Client: The target is a GIY-YIG nuclease family protein from Flavobacteriaceae: MILPYCVYVLQSEKDLLLYHGYTTNLHNRIINHNRGGTKSTSRRRPLKLIYCEFFLSKKDAKRREMYFKTSQGKRMLKLVLKRTLKEINYPKRKT

The starting antibody Fv is: VH: EVQLVESGGGLIQPGGSLRLSCAASGLLSRLAFYHWVRQAPGKGLEWVSVLGLENKTDYADSVKGRFTISRNNSKNTLYLQMNSLRAEDTAIYYCARSTGTYFDSWGQGTLVTVSS VL: DIQMTQSPSSVSASVGDRVTITCRASQGIYDNLAWYQQKPGKAPQLLIYAADSLKSGVPPRFSGSGSGTDFTLTITSLQPEDFASYYCQQYYDGDPLTFGGGTKVEIK

Structure prediction before any mutation:
């Protein structure tokens, strides 16, 4: 692994809303989400990967994951993914 | 949605080599899982290989060491290099997309015939 | 490997008939089962995922049920376009992903 620590963003095709998480194995983590192995996303399947960031430092990745949970982080993510969210029909008026 | 178009099938002798191509289109094609699935004439479906996230690959036991899945990122094209072909490799080869689980998009297939 | 046993291997039916196809996994796979339709000379197309969830655009006459090891695909009123082969597929274990042997639905 060149950059082993990953923060990722999924879109639920069922509710069109986002989910973000942290992993050291993105490949298996996405499979596990879609197998129903994650309680918070099991009823929201299918889930597709729309964004990921890879870090050399675990601390930087964990800080980034926590940032995405804040209001500032969510607003930043929507700006960074502006074109992506339009392409995948992400709902415009969400809190 | 993504469209998948396979090419490169044909008639080859046992022991020969052939490379299949699958051109993928659409947004986010690099963030999906791509597979080869084959179907022998008059038979059922058999999973062959996956190219997943982080360039992870896996293969059915029947093709390990003979087949190699890869991609060209600039062309958004998936490949299946098939070496040491055998008669039992005769099949229609489908390229398919998934989220790592079931297949939500399939190409039209390309026929590979391995015969003397 | 998880083996998928699909039955019947073929069925002859008339338009309007109810058709039931079963699929049994060699071990528990929770709801990690998909169903595909393959018309002659065409690629398979996804019908159902997660055992009972219809893909968008699939007619409501198709339904799936089951969990664990025993799964059923039902067509409640067979239409002319439904004459095809049907396959189940488990995705609980991707080493390897495995399919049922298929069921050919033919016009009587």
């Amino acid at each position: 692994m060149i950059l082993p620590y990953c923060v990722y963003v999924l879109q639920s095709e069922k509710d069109l809303l986002l989910y973000h998480g942290y992993t050291t194995n993105l490949h298996n983590r996405i499979i596990n989400h879609n197998r129903g192995g994650t309680k918070s996303t099991s009823r929201r399947r299918p889930l597709k990967l729309i964004y990921c960031e890879f870090f050399l430092s675990k601390k930087d990745a964990k800080r980034r994951e926590m940032y995405f949970k804040t209001s500032q982080g969510k607003r930043m993510l929507k700006l960074v993914l502006k074109r992506t969210l339009k392409e995948i029909n992400y709902p415009k008026r969400k809190t | 949605e993504v469209q998948l178009v396979e090419s490169g099938g044909g008639l080859i002798q046992p022991g020969g080599s052939l490379r299949l191509s699958c051109a993928a289109s659409g947004l986010l094609s690099r963030l999906a899982f791509y597979h080869w699935v084959r179907q022998a004439p008059g038979k059922g479906l058999e999973w062959v290989s996956v190219l997943g996230l982080e360039n992870k690959t896996d293969y059915a036991d029947s093709v390990k060491g003979r087949f190699t899945i890869s991609r060209n990122n600039s062309k958004n094209t998936l490949y299946l290099q098939m070496n040491s072909l055998r008669a039992e490799d005769t099949a229609i080869y489908y390229c398919a997309r998934s989220t790592g689980t079931y297949f939500d998009s399939w190409g039209q297939g390309t026929l590979v015939t391995v015969s003397s | 490997d998880i083996q998928m046993t699909q039955s019947p291997s073929s069925v002859s039916a008339s338009v309007g008939d109810r058709v039931t196809i079963t699929c049994r996994a060699s071990q528990g796979i929770y709801d990690n089962l998909a169903w595909y339709q393959q018309k002659p000379g065409k690629a398979p197309q996804l019908l159902i995922y997660a055992a009972d969830s219809l893909k968008s655009g699939v007619p409501p006459r198709f339904s799936g049920s089951g969990s664990g090891t025993d799964f059923t695909l039902t067509i409640t009123s067979l239409q002319p376009e439904d004459f095809a082969s049907y396959y189940c597929q488990q995705y609980y274990d991707g080493d390897p992903l495995t399919f049922g042997g298929g069921t050919k639905v033919e016009i009587k």

Consultant: All structures and outcomes here are computed, with each swap judged from a predicted interface rather than measured.

Client: Numbering each chain sequentially, what about heavy-chain G52N with L53F?

Consultant: In CDR-H2, Gly52 grazes target His27. Leu53 rests against target Leu26, His27, Ile30 and Leu49, and its backbone hydrogen-bonds to His27. The pair is predicted to be severely damaging. No reliable pose emerges. Crowding is plausible, but either swap could be responsible.

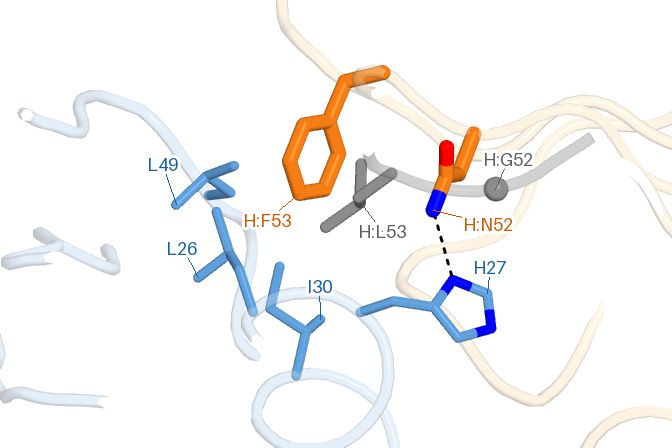
Heavy-chain G52N and L53F beside target Leu26, His27, Ile30 and Leu49, with old side chains gray, new ones orange and target residues blue. Dashes in these pictures mark polar contacts in a single prediction; the description keeps to bonds found in a majority of the models.

Client: And heavy-chain L28F with L31F?

Consultant: Both sit in CDR-H1. Leu31 lies against target Leu49 and Ile50, while Leu28 only brushes those and Ile88. This mutant is predicted to be very damaging, with no dependable placement. The rings keep the hydrophobic character, so I suspect their shape or bulk.

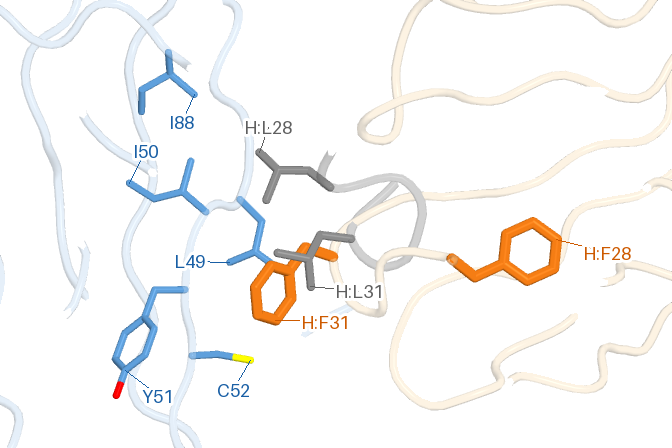
Heavy-chain L28F and L31F near target Leu49, Ile50 and Ile88.

Client: What does light-chain A50E do?

Consultant: Ala50, in CDR-L2, just reaches target Arg45. Heavy damage is predicted, and the pose becomes uncertain. Glutamate could in principle pair with arginine, but there may be too little room for a longer side chain.

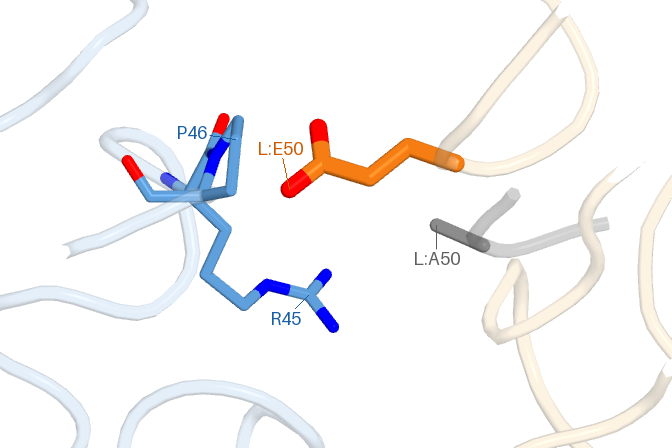
Light-chain A50E with target Arg45 and Pro46.

Client: How about heavy-chain E54Y?

Consultant: Glu54, in CDR-H2, touches target Met1, Leu26 and Phe54 and hydrogen-bonds to the backbone of Leu26 and His27. The swap is predicted to be damaging. Without a trustworthy pose, I can only infer that tyrosine cannot replace the carboxylate as a partner for backbone amides.

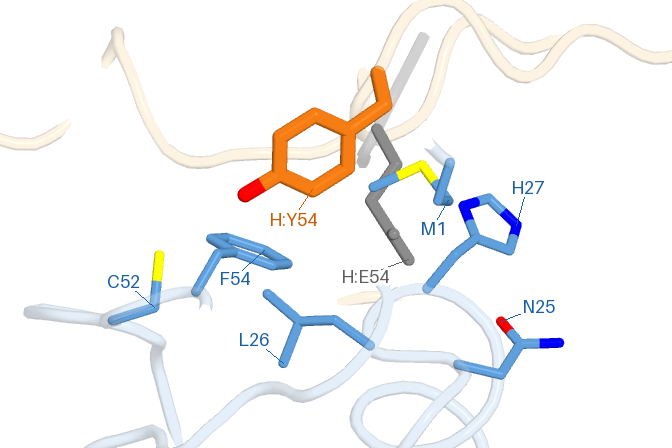
Heavy-chain E54Y near target Met1, Leu26, His27 and Phe54.

Client: Heavy-chain L27A together with F33R?

Consultant: In CDR-H1, Leu27 meets target Glu87, and Phe33 covers His27, Ile30 and Ile31 on a target helix. Together the swaps are predicted to be highly damaging. The model finds no convincing pose. A charge would suit those isoleucines poorly, though the shortened Leu27 could also contribute.

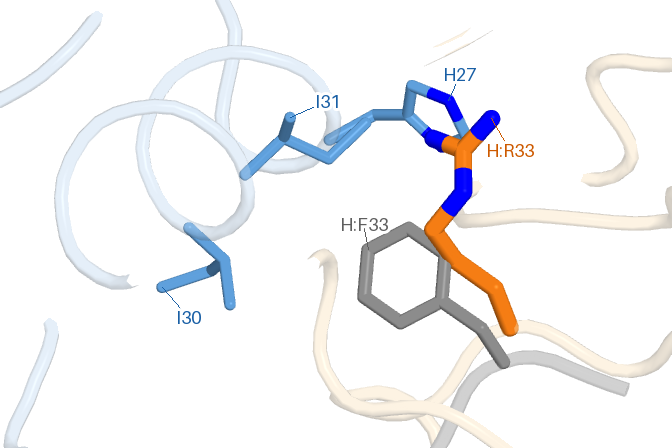
Heavy-chain F33R, laid onto the reference pose, with target His27, Ile30 and Ile31.

Client: What if heavy-chain L31F comes alone?

Consultant: That replaces only the leucine against target Leu49 and Ile50. It too is predicted to be severely damaging, again without a reliable pose. This swap could therefore explain the earlier result with L28F, and suggests that the target strand fits leucine better than a rigid ring.

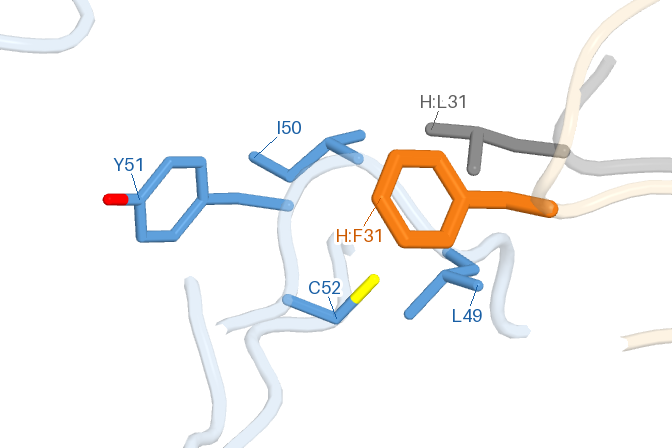
Heavy-chain L31F, laid onto the reference pose, near target Leu49 and Ile50.

Client: What about heavy-chain R30P with light-chain D93S?

Consultant: Arg30, in CDR-H1, has no consistent target contact, and Asp93, in CDR-L3, skims target Arg35. The combination is predicted to be advantageous and becomes the reference. Pro30 likewise makes no lasting contact, and Ser93 still skims Arg35, so contacts don't explain the gain. Proline might stiffen its loop, but neither swap is isolated.

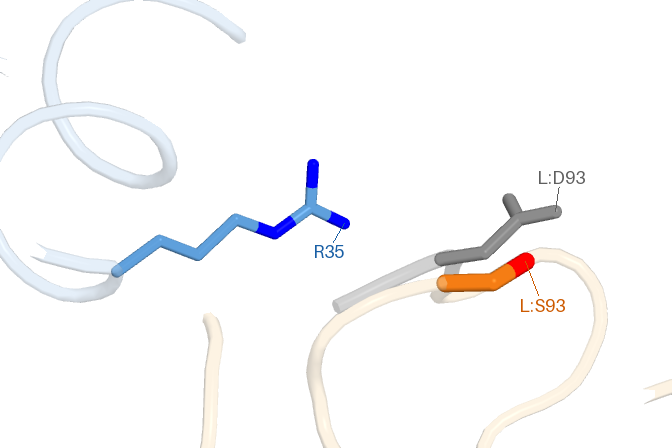
Light-chain D93S beside target Arg35.

Client: And heavy-chain T101V with Y102F?

Consultant: In CDR-H3, Thr101 leans on target Asn34, and Tyr102 lightly touches Pro46. Predicted to be advantageous, both swaps join the reference. Val101 now contacts target Ile31, Phe102 settles against Pro46, and the backbone of heavy-chain Thr99 gains a hydrogen bond to Asn34. Each swap removes a hydroxyl, which probably suits these nonpolar partners, though the credit belongs to the pair.

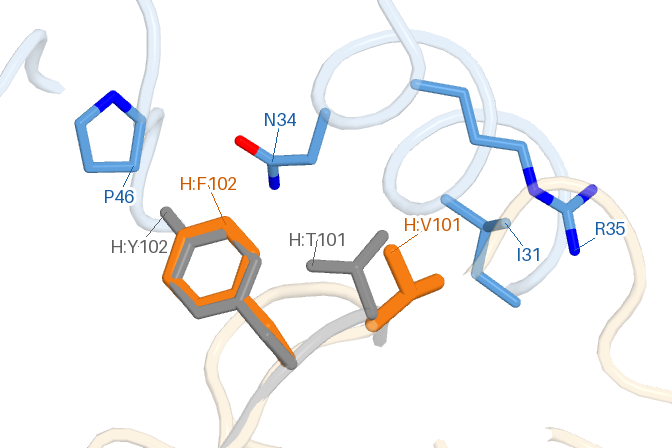
Heavy-chain T101V and Y102F with target Ile31, Asn34 and Pro46.

Client: How does heavy-chain F102L with light-chain Y91R fare?

Consultant: Phe102 sits on target Pro46. Tyr91, in CDR-L3, lies against target Arg35 and hydrogen-bonds to it through its own backbone. The mutant is predicted to be damaging. Leu102 keeps the Pro46 contact and heavy-chain Val101 reaches Arg35, but Arg91 loses the bond and only grazes Ile31 and Arg35. Repulsion between the arginines is possible, though F102L may share the blame.

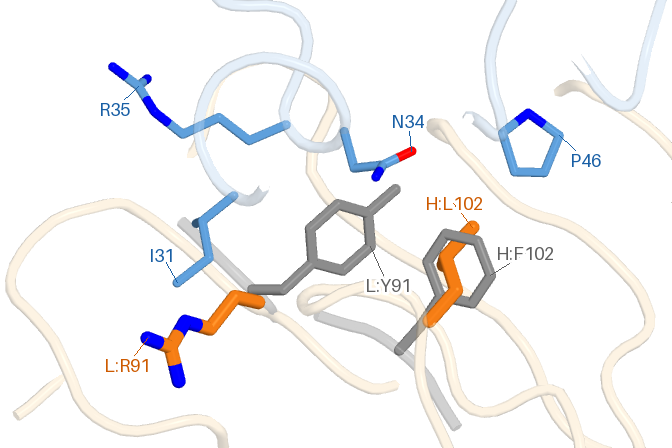
Heavy-chain F102L and light-chain Y91R with target Ile31, Arg35 and Pro46.

Client: Heavy-chain L53Y with light-chain N32L?

Consultant: Leu53 nestles among target Leu26, His27, Ile30 and Leu49. Asn32, in CDR-L1, touches target Arg35 and hydrogen-bonds to its backbone. The prediction is strongly damaging, with no settled pose. Leucine's side chain cannot make that bond, and a ring at heavy-chain position 53 may again be too large, but the effects are inseparable.

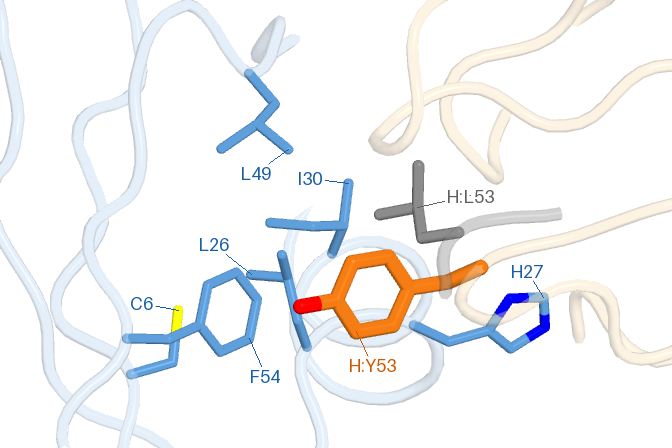
Heavy-chain L53Y, laid onto the reference pose, among target Leu26, His27, Ile30 and Leu49.

Client: What about heavy-chain T99Q with G100Y?

Consultant: In CDR-H3, Thr99 bonds through its backbone to target Asn34, while Gly100 has no regular partner. These swaps are predicted to be very damaging. The pose shifts: Tyr100 hydrogen-bonds to target Glu13 and contacts Asn34, Pro46, Leu47 and Lys48, while Gln99 merely brushes Glu13 and Lys48. Heavy-chain Phe102 loses Pro46, and light-chain Tyr91 loses Arg35. The new contacts apparently come at the expense of better ones.

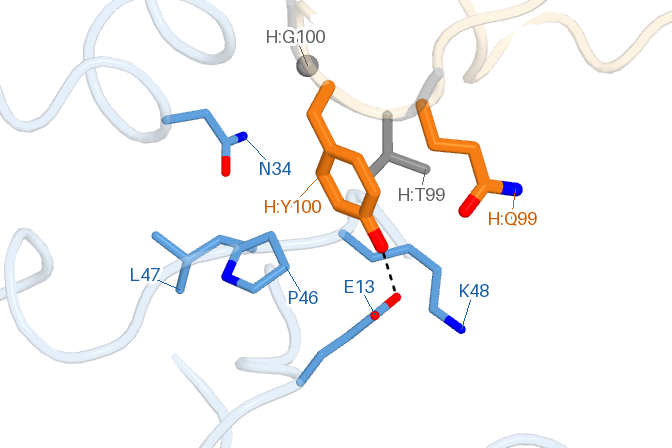
Heavy-chain T99Q and G100Y with target Glu13, Asn34, Pro46, Leu47 and Lys48.

Client: And heavy-chain E54F?

Consultant: In the reference, Glu54 hydrogen-bonds to the backbone of target Leu26. Phenylalanine is predicted to be damaging. Its ring contacts target Leu26 and Phe54 but cannot make that bond. Heavy-chain Thr99 and Val101 gain some packing, yet heavy-chain Leu53 loses Ile30, and hydrogen bonds disappear from heavy-chain Lys56 to Asn25 and light-chain Tyr92 to Arg35. Glutamate seems to help position the wider interface.

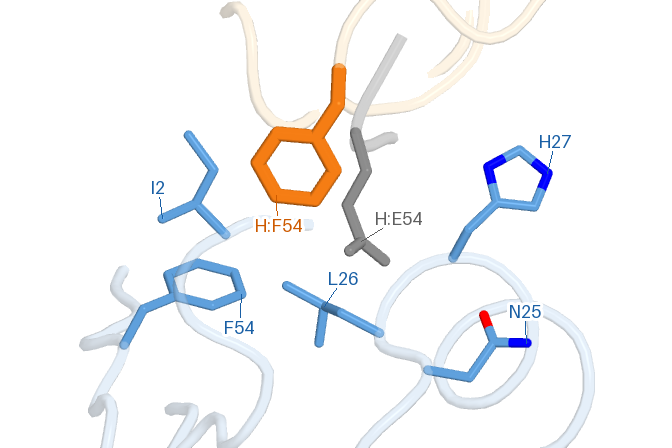
Heavy-chain E54F near target Asn25, Leu26 and Phe54.

Client: What does light-chain N32Q do?

Consultant: It lengthens the amide that touches target Arg35 and bonds to its backbone by one methylene. This is predicted to be severely damaging. Gln32 keeps both interactions, and heavy-chain Thr99 gains packing on target Asn34, so the contacts offer no explanation.

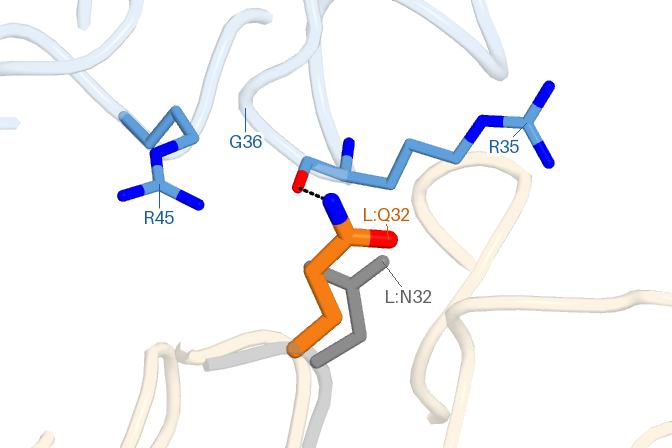
Light-chain N32Q with target Arg35, Gly36 and Arg45.

Client: How about heavy-chain E54Y with light-chain A50L?

Consultant: Glu54 bonds to the target's Leu26 backbone, and Ala50 grazes Arg45. The pair is predicted to be highly damaging. Tyr54 meets target Phe54 without the backbone bond, and Leu50 presses on Arg45. Hydrogen bonds from heavy-chain Lys56 to Asn25 and light-chain Tyr91 to Arg35 vanish. E54Y alone did less harm in the starting design, hinting that bulk at light-chain position 50 adds a cost.

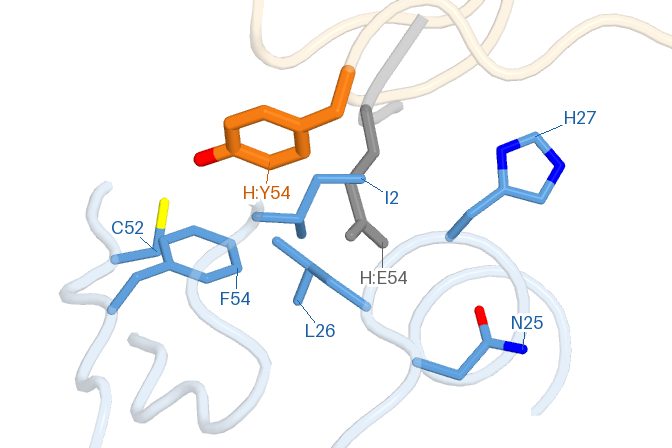
Heavy-chain E54Y near target Asn25, Leu26 and Phe54.

Client: And heavy-chain T99N?

Consultant: Thr99 contributes a backbone hydrogen bond to target Asn34. Asparagine is predicted to be advantageous, and this mutant becomes the reference. Asn99 keeps the bond and also packs against Asn34, so its short amide probably adds contact without displacing the loop.

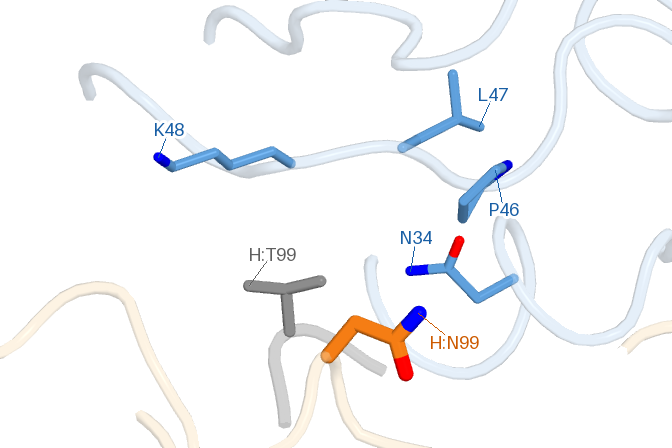
Heavy-chain T99N with target Asn34, Pro46, Leu47 and Lys48.

Client: Which design comes out best?

Consultant: That one, with heavy-chain R30P, T99N, T101V and Y102F and light-chain D93S. It is predicted to be far better than the start, with a confidently modelled interface: VH: EVQLVESGGGLIQPGGSLRLSCAASGLLSPLAFYHWVRQAPGKGLEWVSVLGLENKTDYADSVKGRFTISRNNSKNTLYLQMNSLRAEDTAIYYCARSNGVFFDSWGQGTLVTVSS VL: DIQMTQSPSSVSASVGDRVTITCRASQGIYDNLAWYQQKPGKAPQLLIYAADSLKSGVPPRFSGSGSGTDFTLTITSLQPEDFASYYCQQYYSGDPLTFGGGTKVEIK

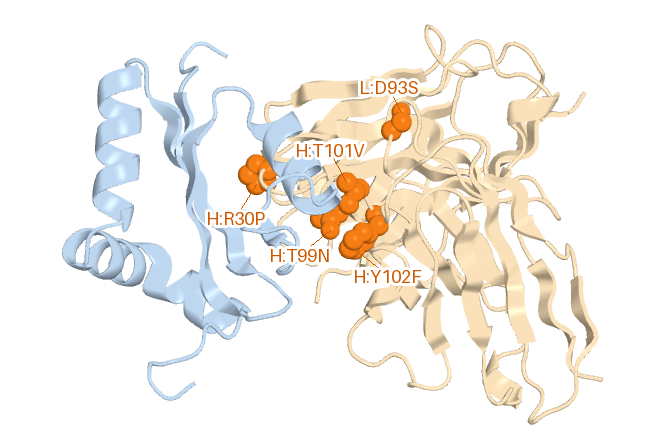
The final complex, target pale blue and binder pale orange, with side chains that differ from the start as orange spheres.

Client: What does this target want from a binder?

Consultant: The predictions favor close-fitting hydrophobic side chains: heavy-chain Leu31, Phe33 and Leu53 over the target surface spanning Leu26 to Ile31, Leu49 and Ile50, with heavy-chain Val101 on Ile31 and Phe102 on Pro46.

Around these, they favor precise polar partners. Heavy-chain Glu54 bonds to the target's Leu26 backbone, Lys56 to Asn25, and Asn99 to Asn34. Light-chain Asn32 and the backbones of Tyr91 and Tyr92 hold target Arg35, while light-chain Asp31 forms a salt bridge with Arg45 and Tyr49 bonds to its backbone.

They argue against phenylalanine at heavy-chain 31, rings at heavy-chain 54, and longer side chains at light-chain 32 or 50. On evidence from paired swaps only, they also disfavor rings at heavy-chain 53 or 100, and arginine at heavy-chain 33 or light-chain 91.